# Side-chain changes in a minibinder against CoA pyrophosphatase

The surface this binder covers on a gammaproteobacterial CoA pyrophosphatase combines a largely hydrophobic helical patch, loops with exposed backbone and polar side chains, and strands bearing aromatic and aliphatic residues. The binder, 75 residues long, lays two helices across it.

Target sequence: MCGRIQAAQVTAGHIRERMAGTRMPADPLAVVMPPGSRAWPEQLRRKMCENLKPAGVLIPILEYPDSLAVLLTQRSADLKIHAGQVSFPGGRMESADADISVTALRETHEEVGIRPEQVDIAGYLDPMLTVTGYAVTPIVGLIQPGISLRLDHSEVEHVFEVPLSFLLDESNQQLSEREFHGVALPMVEFNYAAMRIWGATANMLVALRQILL

Starting binder sequence: MSERLKELLKLLSRVIDEFASLSKRIDELMAKIKADGGKSEADKAELARLKEEIADVAEFFYEHALNSVAEEAKQ

Predicted complex (target, then binder):
Amino acid sequence: MCGRIQAAQVTAGHIRERMAGTRMPADPLAVVMPPGSRAWPEQLRRKMCENLKPAGVLIPILEYPDSLAVLLTQRSADLKIHAGQVSFPGGRMESADADISVTALRETHEEVGIRPEQVDIAGYLDPMLTVTGYAVTPIVGLIQPGISLRLDHSEVEHVFEVPLSFLLDESNQQLSEREFHGVALPMVEFNYAAMRIWGATANMLVALRQILL
Amino acid sequence: MSERLKELLKLLSRVIDEFASLSKRIDELMAKIKADGGKSEADKAELARLKEEIADVAEFFYEHALNSVAEEAKQ
């Protein structure tokens, strides 16, 4: 039949193959807004685009002999934004960063102690706009397990691992409706070992599944 | 522009405004707590509540307001 595979069958080789055609965006800020957004009310466009800044995150995939796991962080409770949230390591681009992959790797090293040379970049997801005014580019990286981590506890409370097969299995996408100002819209989340994965992190994982499967 | 898209853009604008308002309130409260040396348990409890609320608004921005606008705009 077709070459389609299931979540439990995804290997590091499959990831490399599926992501080989992906490219770092030359200008994440130029591609993050929806088509037709030039026709939106000017006040809304200013709210979304004024001072928009590039950011990068690493989706760190650990290559165990018989499985793949995604490394996630729980953000420090002391942060203003994202306090206690489960997210990928990463942050805003700085002037010294040569490109967004450097940003993601530098921030990952600072936050959890993974060195850039330990990361084999497999590819990129499309940039995502955040309410905090960032165009976030996710970078997918493959990492050999057994590395020593060193956490920056000002940013990260702790780290944990989730099987990639769990995250890629559509039956583990918990769907619900949330109401906000009279509008009920669907949302997606994952719940693993009492950790709730939601928001931008969950949507990046949904986008990763769409590329890999 | 469809009537549905107009409604979704109004929601998106509101979500952005609520995030900005909560962000400002959090900044002011964090400064107040720092200024009093962290002595007010009521202020610390209110800060925790505001952090939960701003996370809820941010979730709504991405998953519902922006994604719905992007899908409607493709038509």
């Amino acid at each position: 039949m077709c070459g389609r595979i299931q979540a439990a069958q995804v290997t590091a080789g499959h990831i490399r193959e599926r992501m080989a055609g992906t490219r770092m965006p030359a200008d994440p800020l130029a591609v993050v807004m929806p088509p037709g957004s030039r026709a939106w009310p000017e006040q809304l466009r200013r709210k979304m685009c004024e001072n928009l800044k590039p950011a990068g995150v690493l989706i760190p995939i650990l290559e165990y002999p018989d499985s793949l796991a995604v490394l996630l962080t729980q953000r420090s409770a002391d942060l203003k934004i994202h306090a206690g949230q489960v997210s990928f390591p990463g942050g805003r681009m700085e002037s010294a960063d040569a490109d967004i992959s450097v940003t993601a790797l530098r921030e990952t090293h600072e936050e959890v102690g993974i060195r850039p040379e330990q990361v084999d970049i497999a590819g990129y997801l499309d940039p995502m706009l955040t309410v905090t005014g960032y165009a976030v580019t996710p970078i997918v990286g493959l990492i050999q397990p057994g590395i020593s981590l060193r956490l920056d506890h000002s940013e990260v409370e702790h780290v944990f691992e989730v099987p990639l097969s769990f995250l890629l299995d559509e039956s583990n996408q918990q769907l619900s409706e949330r109401e906000f100002h009279g509008v009920a819209l669907p949302m997606v989340e994952f719940n693993y070992a009492a950790m709730r994965i939601w928001g931008a992190t969950a949507n990046m994982l949904v986008a990763l599944r769409q590329i890999l499967l | 522009m469809s009537e549905r898209l107009k409604e979704l853009l109004k929601l998106l604008s509101r979500v952005i405004d609520e995030f900005a308002s909560l962000s400002k309130r959090i900044d002011e409260l964090m400064a107040k707590i720092k200024a009093d040396g962290g002595k007010s348990e009521a202020d610390k409890a209110e800060l925790a509540r505001l952090k939960e609320e701003i996370a809820d608004v941010a979730e709504f921005f991405y998953e519902h307001a922006l994604n719905s606008v992007a899908e409607e705009a493709k038509q």

All structures and effects on binding here are computed, so they are presumably sensible guesses but not measurements. Each mutant is made from and compared with the baseline, the best design up to that point.

## p.Arg14Pro

With p.Arg14Pro, in helix 1, the modelled interaction gets much weaker. The arginine lies against target His181 and hydrogen-bonds to it, whereas the mutant has no reliable placement. Proline removes that side chain and lacks a backbone amide hydrogen, so it probably disturbs the helix too.

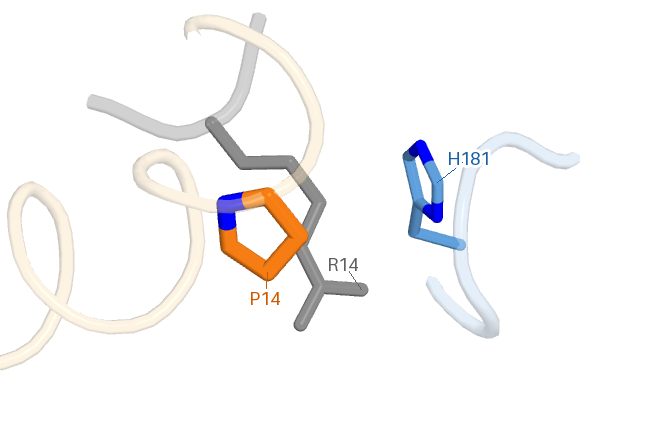
p.Arg14Pro overlaid on the baseline pose beside target His181, with the old side chain gray, the new one orange and the target blue. Here and below, any dashes link polar atoms that lie close in one sampled model; the discussion ignores those that don't recur across predictions.

## p.Glu63Leu

In helix 2, p.Glu63Leu weakens the modelled interaction. The glutamate rests on target Gly199; with leucine, the binder's position becomes uncertain. That modest contact does not explain the loss.

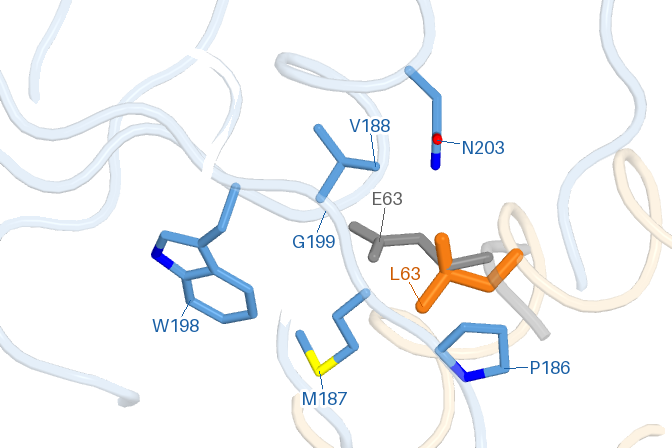
p.Glu63Leu near target Trp198, Gly199 and Asn203.

## p.Lys51Leu

The modelled interaction is far weaker after p.Lys51Leu. The lysine reaches from helix 2 to hydrogen-bond with the backbone of target Ala77 and Leu79. Leucine has no amino group to offer those carbonyls, which may be why the mutant cannot be placed with confidence.

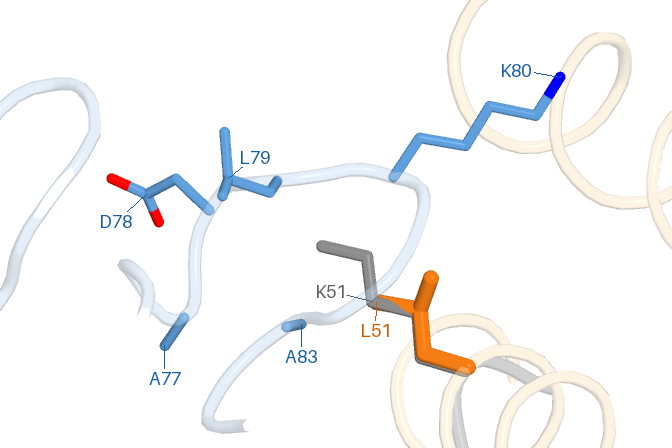
p.Lys51Leu overlaid on the baseline pose, with target Ala77, Asp78 and Leu79.

## p.Asp17Thr

Introducing p.Asp17Thr into helix 1 sharply weakens the modelled interaction. The aspartate forms a salt bridge with target Lys47, which neutral threonine cannot reproduce, and no dependable binding mode remains. The charge pair seems to help position this helix.

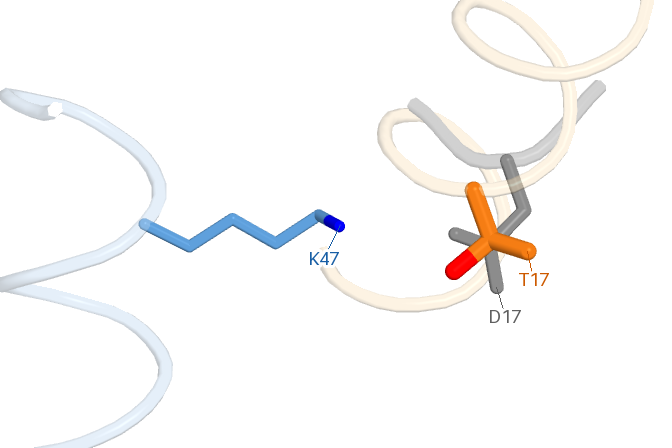
p.Asp17Thr beside target Lys47.

## p.Phe61Ala

With p.Phe61Ala, in helix 2, the modelled interaction gets much stronger. The phenylalanine presses on target Thr130 and Val131, while the alanine meets target Phe180. Nearby, binder Glu59 gives up salt bridges to target Arg178 and Arg196 and contact with Met187. It instead touches target Gln85 and hydrogen-bonds to His82 and the Ala200 backbone. The ring may have been too bulky to let the helix settle. This mutant becomes the baseline.

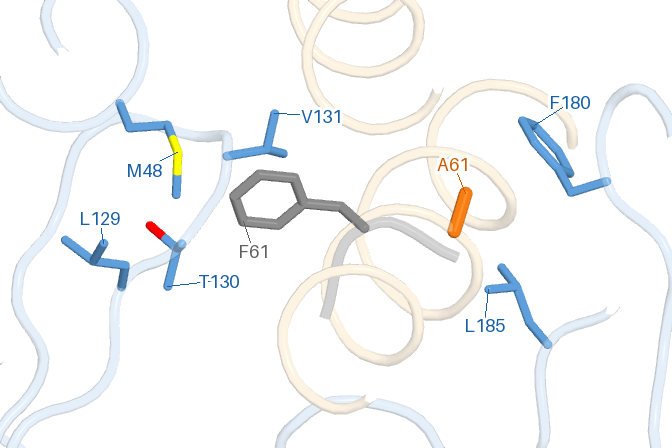
p.Phe61Ala among target Thr130, Val131 and Phe180.

## p.Val57Arg

The modelled interaction barely changes with p.Val57Arg. On helix 2, the valine only grazes target Phe180, and the arginine merely brushes target His181. Neither is much engaged, which may explain the tolerance despite some rearranged contacts elsewhere. Valine stays.

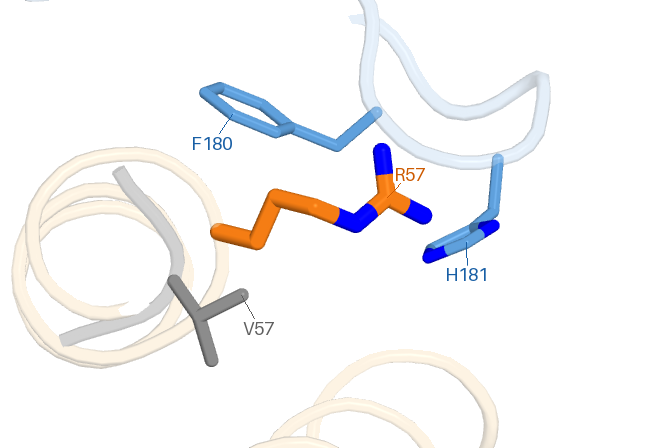
p.Val57Arg near target Phe180 and His181.

## p.Arg4Val

Near the start of helix 1, p.Arg4Val makes the modelled interaction much weaker. The arginine hydrogen-bonds to the backbone of target Ala184, and the mutant's placement is unreliable. Valine has neither the reach nor a side-chain donor, so this end of the helix plausibly loses a tether.

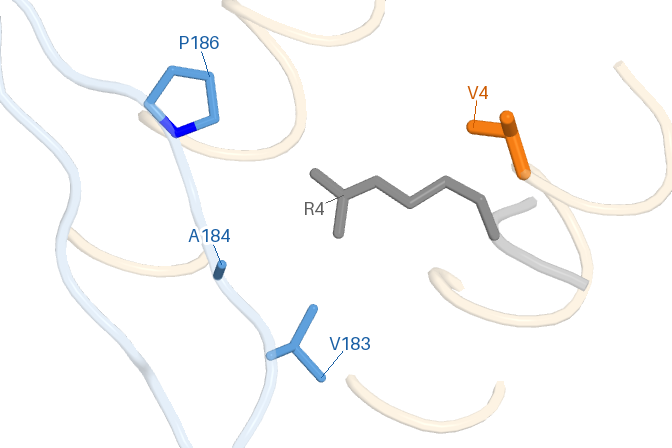
p.Arg4Val overlaid on the baseline pose, with target Val183, Ala184 and Pro186.

## p.Glu63Tyr

After p.Glu63Tyr, the modelled interaction is about as strong as before. In this baseline the glutamate touches target Ala200. Tyrosine keeps that contact, reaches target Met128 and hydrogen-bonds to Asn203. There is evidently room for a ring, but the added contacts bring no clear advantage and the mutation is not kept.

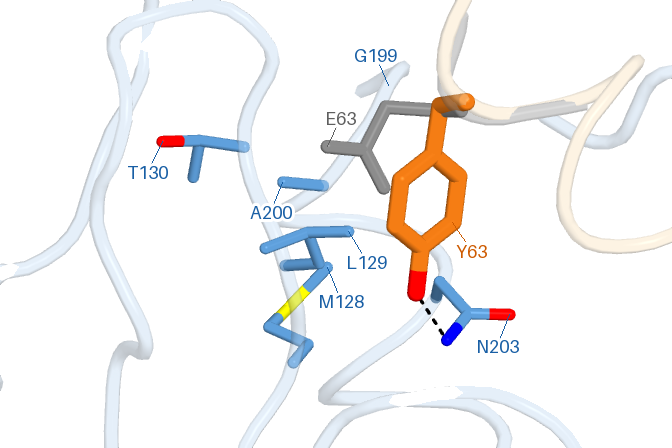
p.Glu63Tyr among target Met128, Ala200 and Asn203.

## p.Tyr62Asp

The modelled interaction weakens greatly with p.Tyr62Asp. This helix 2 tyrosine lies over target Thr130 and Val131. Aspartate still touches the threonine and gains a hydrogen bond to the valine's backbone, but the salt bridge from binder Asp56 to target Arg178 disappears. A hydrogen bond is probably poor compensation for replacing aromatic packing with a charge on a partly nonpolar surface.

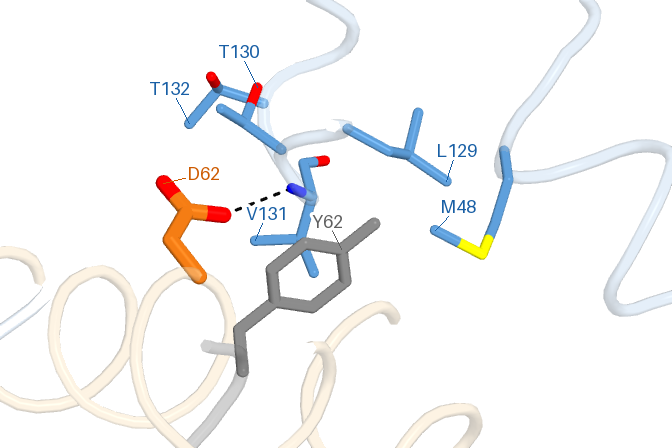
p.Tyr62Asp against target Leu129, Thr130 and Val131.

## p.His64Asn

Further along helix 2, p.His64Asn strengthens the modelled interaction. Both side chains hydrogen-bond to the backbone of target Pro186, but histidine leans on target Leu185 and Met187, whereas asparagine sits against the proline itself. Binder Ala55 also gains contact with target Trp198, although binder Asn67 loses its hydrogen bond to target Asn203. The smaller amide may make the backbone bond with an easier fit. It is carried into the baseline.

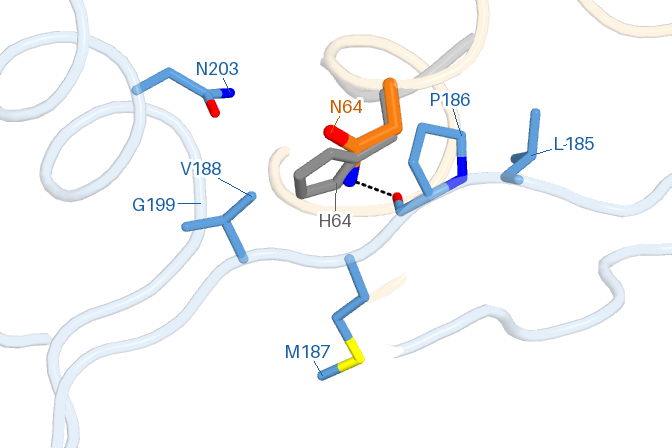
p.His64Asn beside target Leu185, Pro186 and Met187.

## p.Ala65Trp

A much weaker modelled interaction follows p.Ala65Trp. The alanine's methyl group sits between helix 2 and target Leu185, and with tryptophan no trustworthy pose emerges. The likely reason is that an indole cannot fit there.

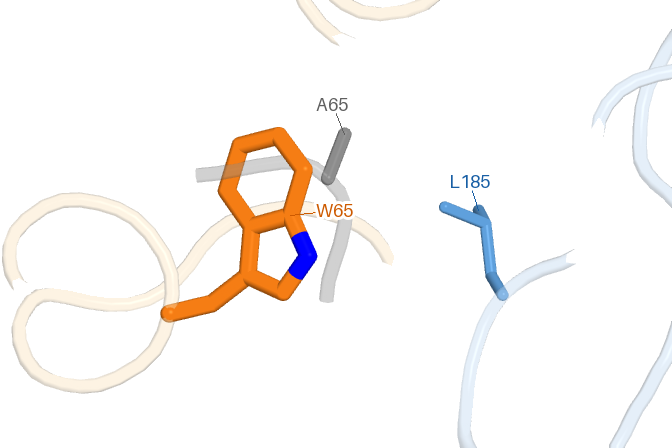
p.Ala65Trp overlaid on the baseline pose at target Leu185.

## p.Ile26Val

In helix 1, p.Ile26Val leaves the modelled interaction essentially unchanged. Both residues rest against target Lys80, so isoleucine's extra carbon appears dispensable. The baseline keeps isoleucine.

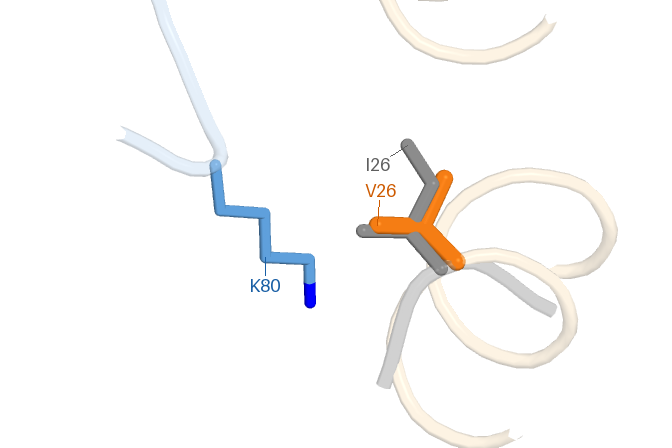
p.Ile26Val next to target Lys80.

## p.Glu59Tyr

The modelled interaction holds steady with p.Glu59Tyr. Tyrosine preserves this helix 2 position's hydrogen bond to target His82 and its contacts with Gln85 and Trp198, while dropping the bond to the Ala200 backbone. A negative charge seems unnecessary here, but the mutation is not adopted.

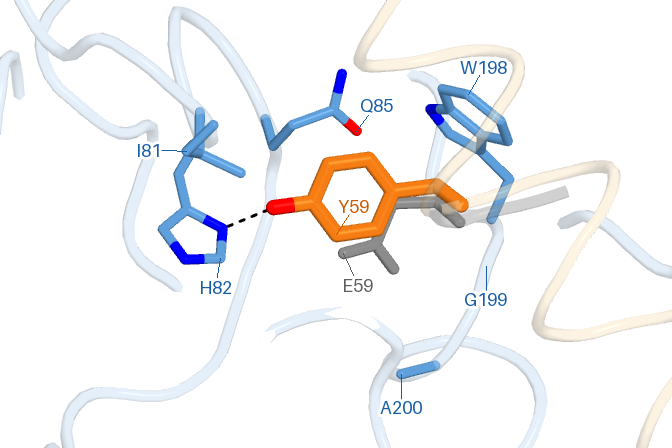
p.Glu59Tyr among target His82, Gln85 and Trp198.

## p.Lys51Ile

With p.Lys51Ile, the modelled interaction becomes far weaker. The lysine now hydrogen-bonds to the backbone of target Ala77, Asp78 and Leu79, whereas isoleucine only skims Lys80 and Ile81. Binder Phe19, Ser23 and Ile26 also lose contacts with that loop. Together with the leucine result, this suggests that the lysine's amino group secures the loop against both helices.

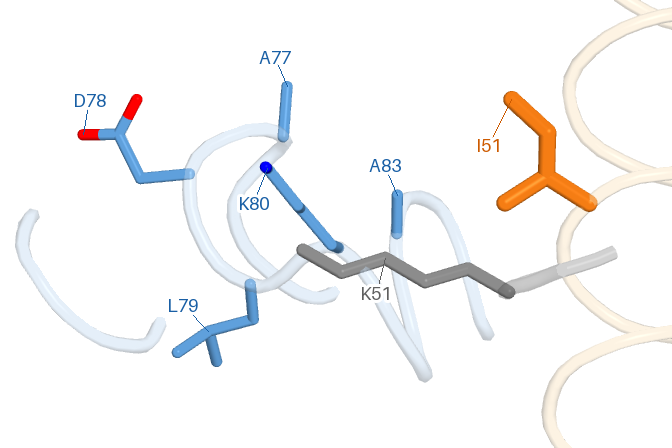
p.Lys51Ile beside target Ala77, Asp78, Leu79 and Lys80.

## p.Glu63Val

The modelled interaction gets stronger with p.Glu63Val. Valine touches target Ala200 as glutamate does, and binder Asn67 regains its hydrogen bond to target Asn203. A compact, uncharged group may suit this spot. Hydrophobicity alone is a poor explanation, since leucine fares worse and tyrosine is neutral, although each is tested on a different baseline. Valine is carried forward.

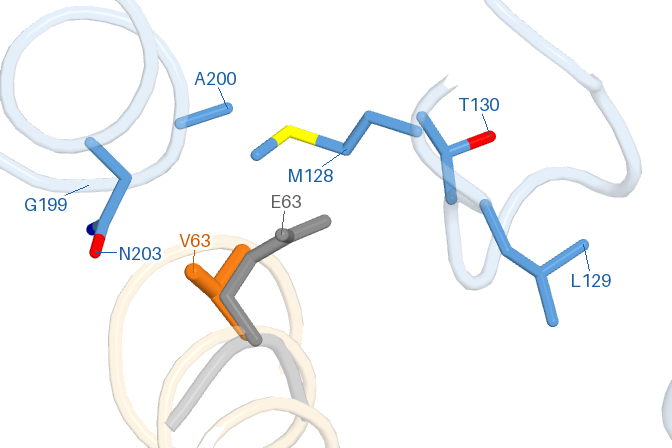
p.Glu63Val near target Gly199, Ala200 and Asn203.

## p.Glu59Asn

Making p.Glu59Asn has little effect on the modelled interaction. Asparagine keeps the contact with target Trp198 and the bond to the Ala200 backbone, and hydrogen-bonds to Gln85 in place of His82. This polar patch apparently offers interchangeable partners. Glutamate remains.

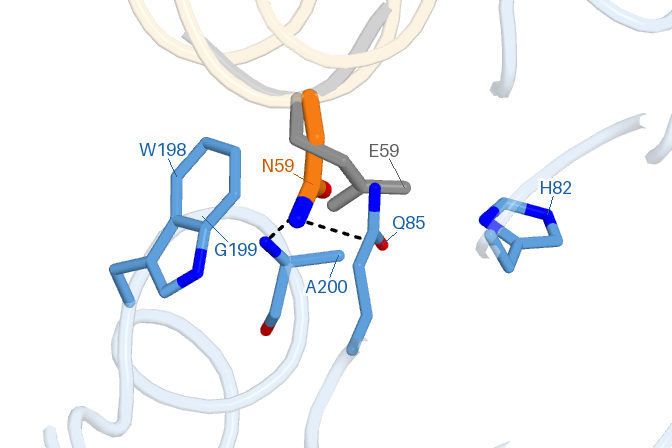
p.Glu59Asn among target His82, Gln85, Trp198 and Ala200.

## p.Ser23Tyr

The modelled interaction stays about level after p.Ser23Tyr. The helix 1 serine hydrogen-bonds to target Lys80, while tyrosine instead lies along Lys80 and Ile81. The new packing may roughly offset the lost polar contact, and serine is retained.

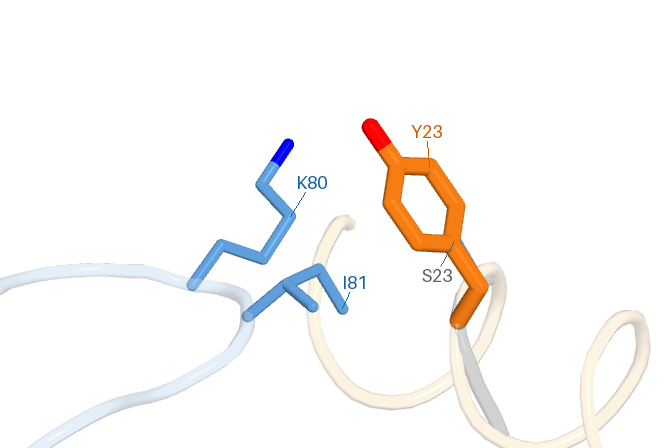
p.Ser23Tyr beside target Lys80 and Ile81.

## p.Glu7Ile

Early in helix 1, p.Glu7Ile makes no appreciable difference to the modelled interaction. Either side chain touches target Val183, and a more hydrophobic partner seems to add little there. The baseline stands.

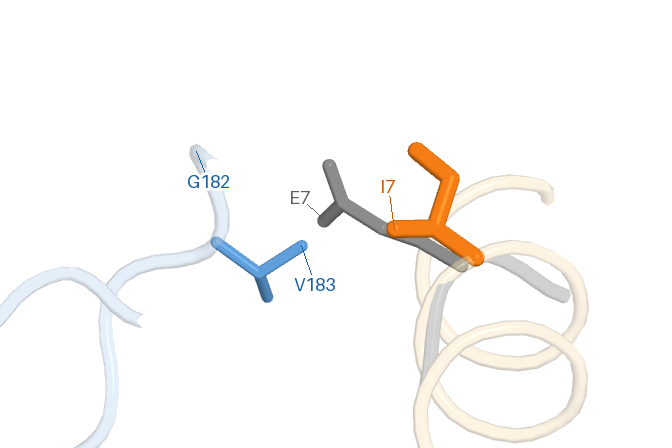
p.Glu7Ile near target Gly182 and Val183.

## p.Phe61Ala + p.Glu63Val + p.His64Asn

The best design of the series carries p.Phe61Ala + p.Glu63Val + p.His64Asn, all within one turn of helix 2. Its modelled interaction is much stronger than the starting binder's, and its interface is predicted with confidence.

Final binder sequence: MSERLKELLKLLSRVIDEFASLSKRIDELMAKIKADGGKSEADKAELARLKEEIADVAEFAYVNALNSVAEEAKQ

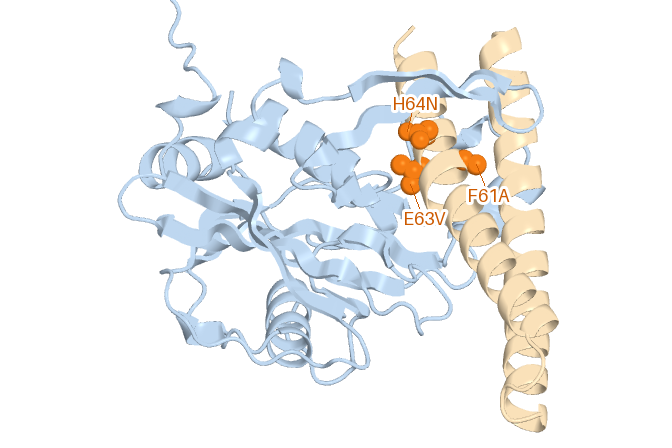
The whole final complex, with the target pale blue, the binder pale orange and the side chains of p.Phe61Ala + p.Glu63Val + p.His64Asn as orange spheres.

## What this target wants from a binder

The predictions favor charged anchors spread across the site: binder Lys51 and Arg4 donating hydrogen bonds to target backbone, Asp17 pairing with target Lys47, and Arg14 meeting target His181. On helix 2 they favor the aromatic Tyr62 over target Thr130 and Val131, surrounded by compact side chains: alanine at binder positions 61 and 65, valine at 63 and asparagine at 64. Binder positions 7, 23, 26, 57 and 59 tolerate the alternatives tried without clear gain.

The predictions argue against aliphatic replacements for the backbone-binding anchors, loss of the charge at binder position 17, proline within helix 1, aspartate at 62, and bulky rings at 61 or 65, where helix 2 appears to need a close approach to the target.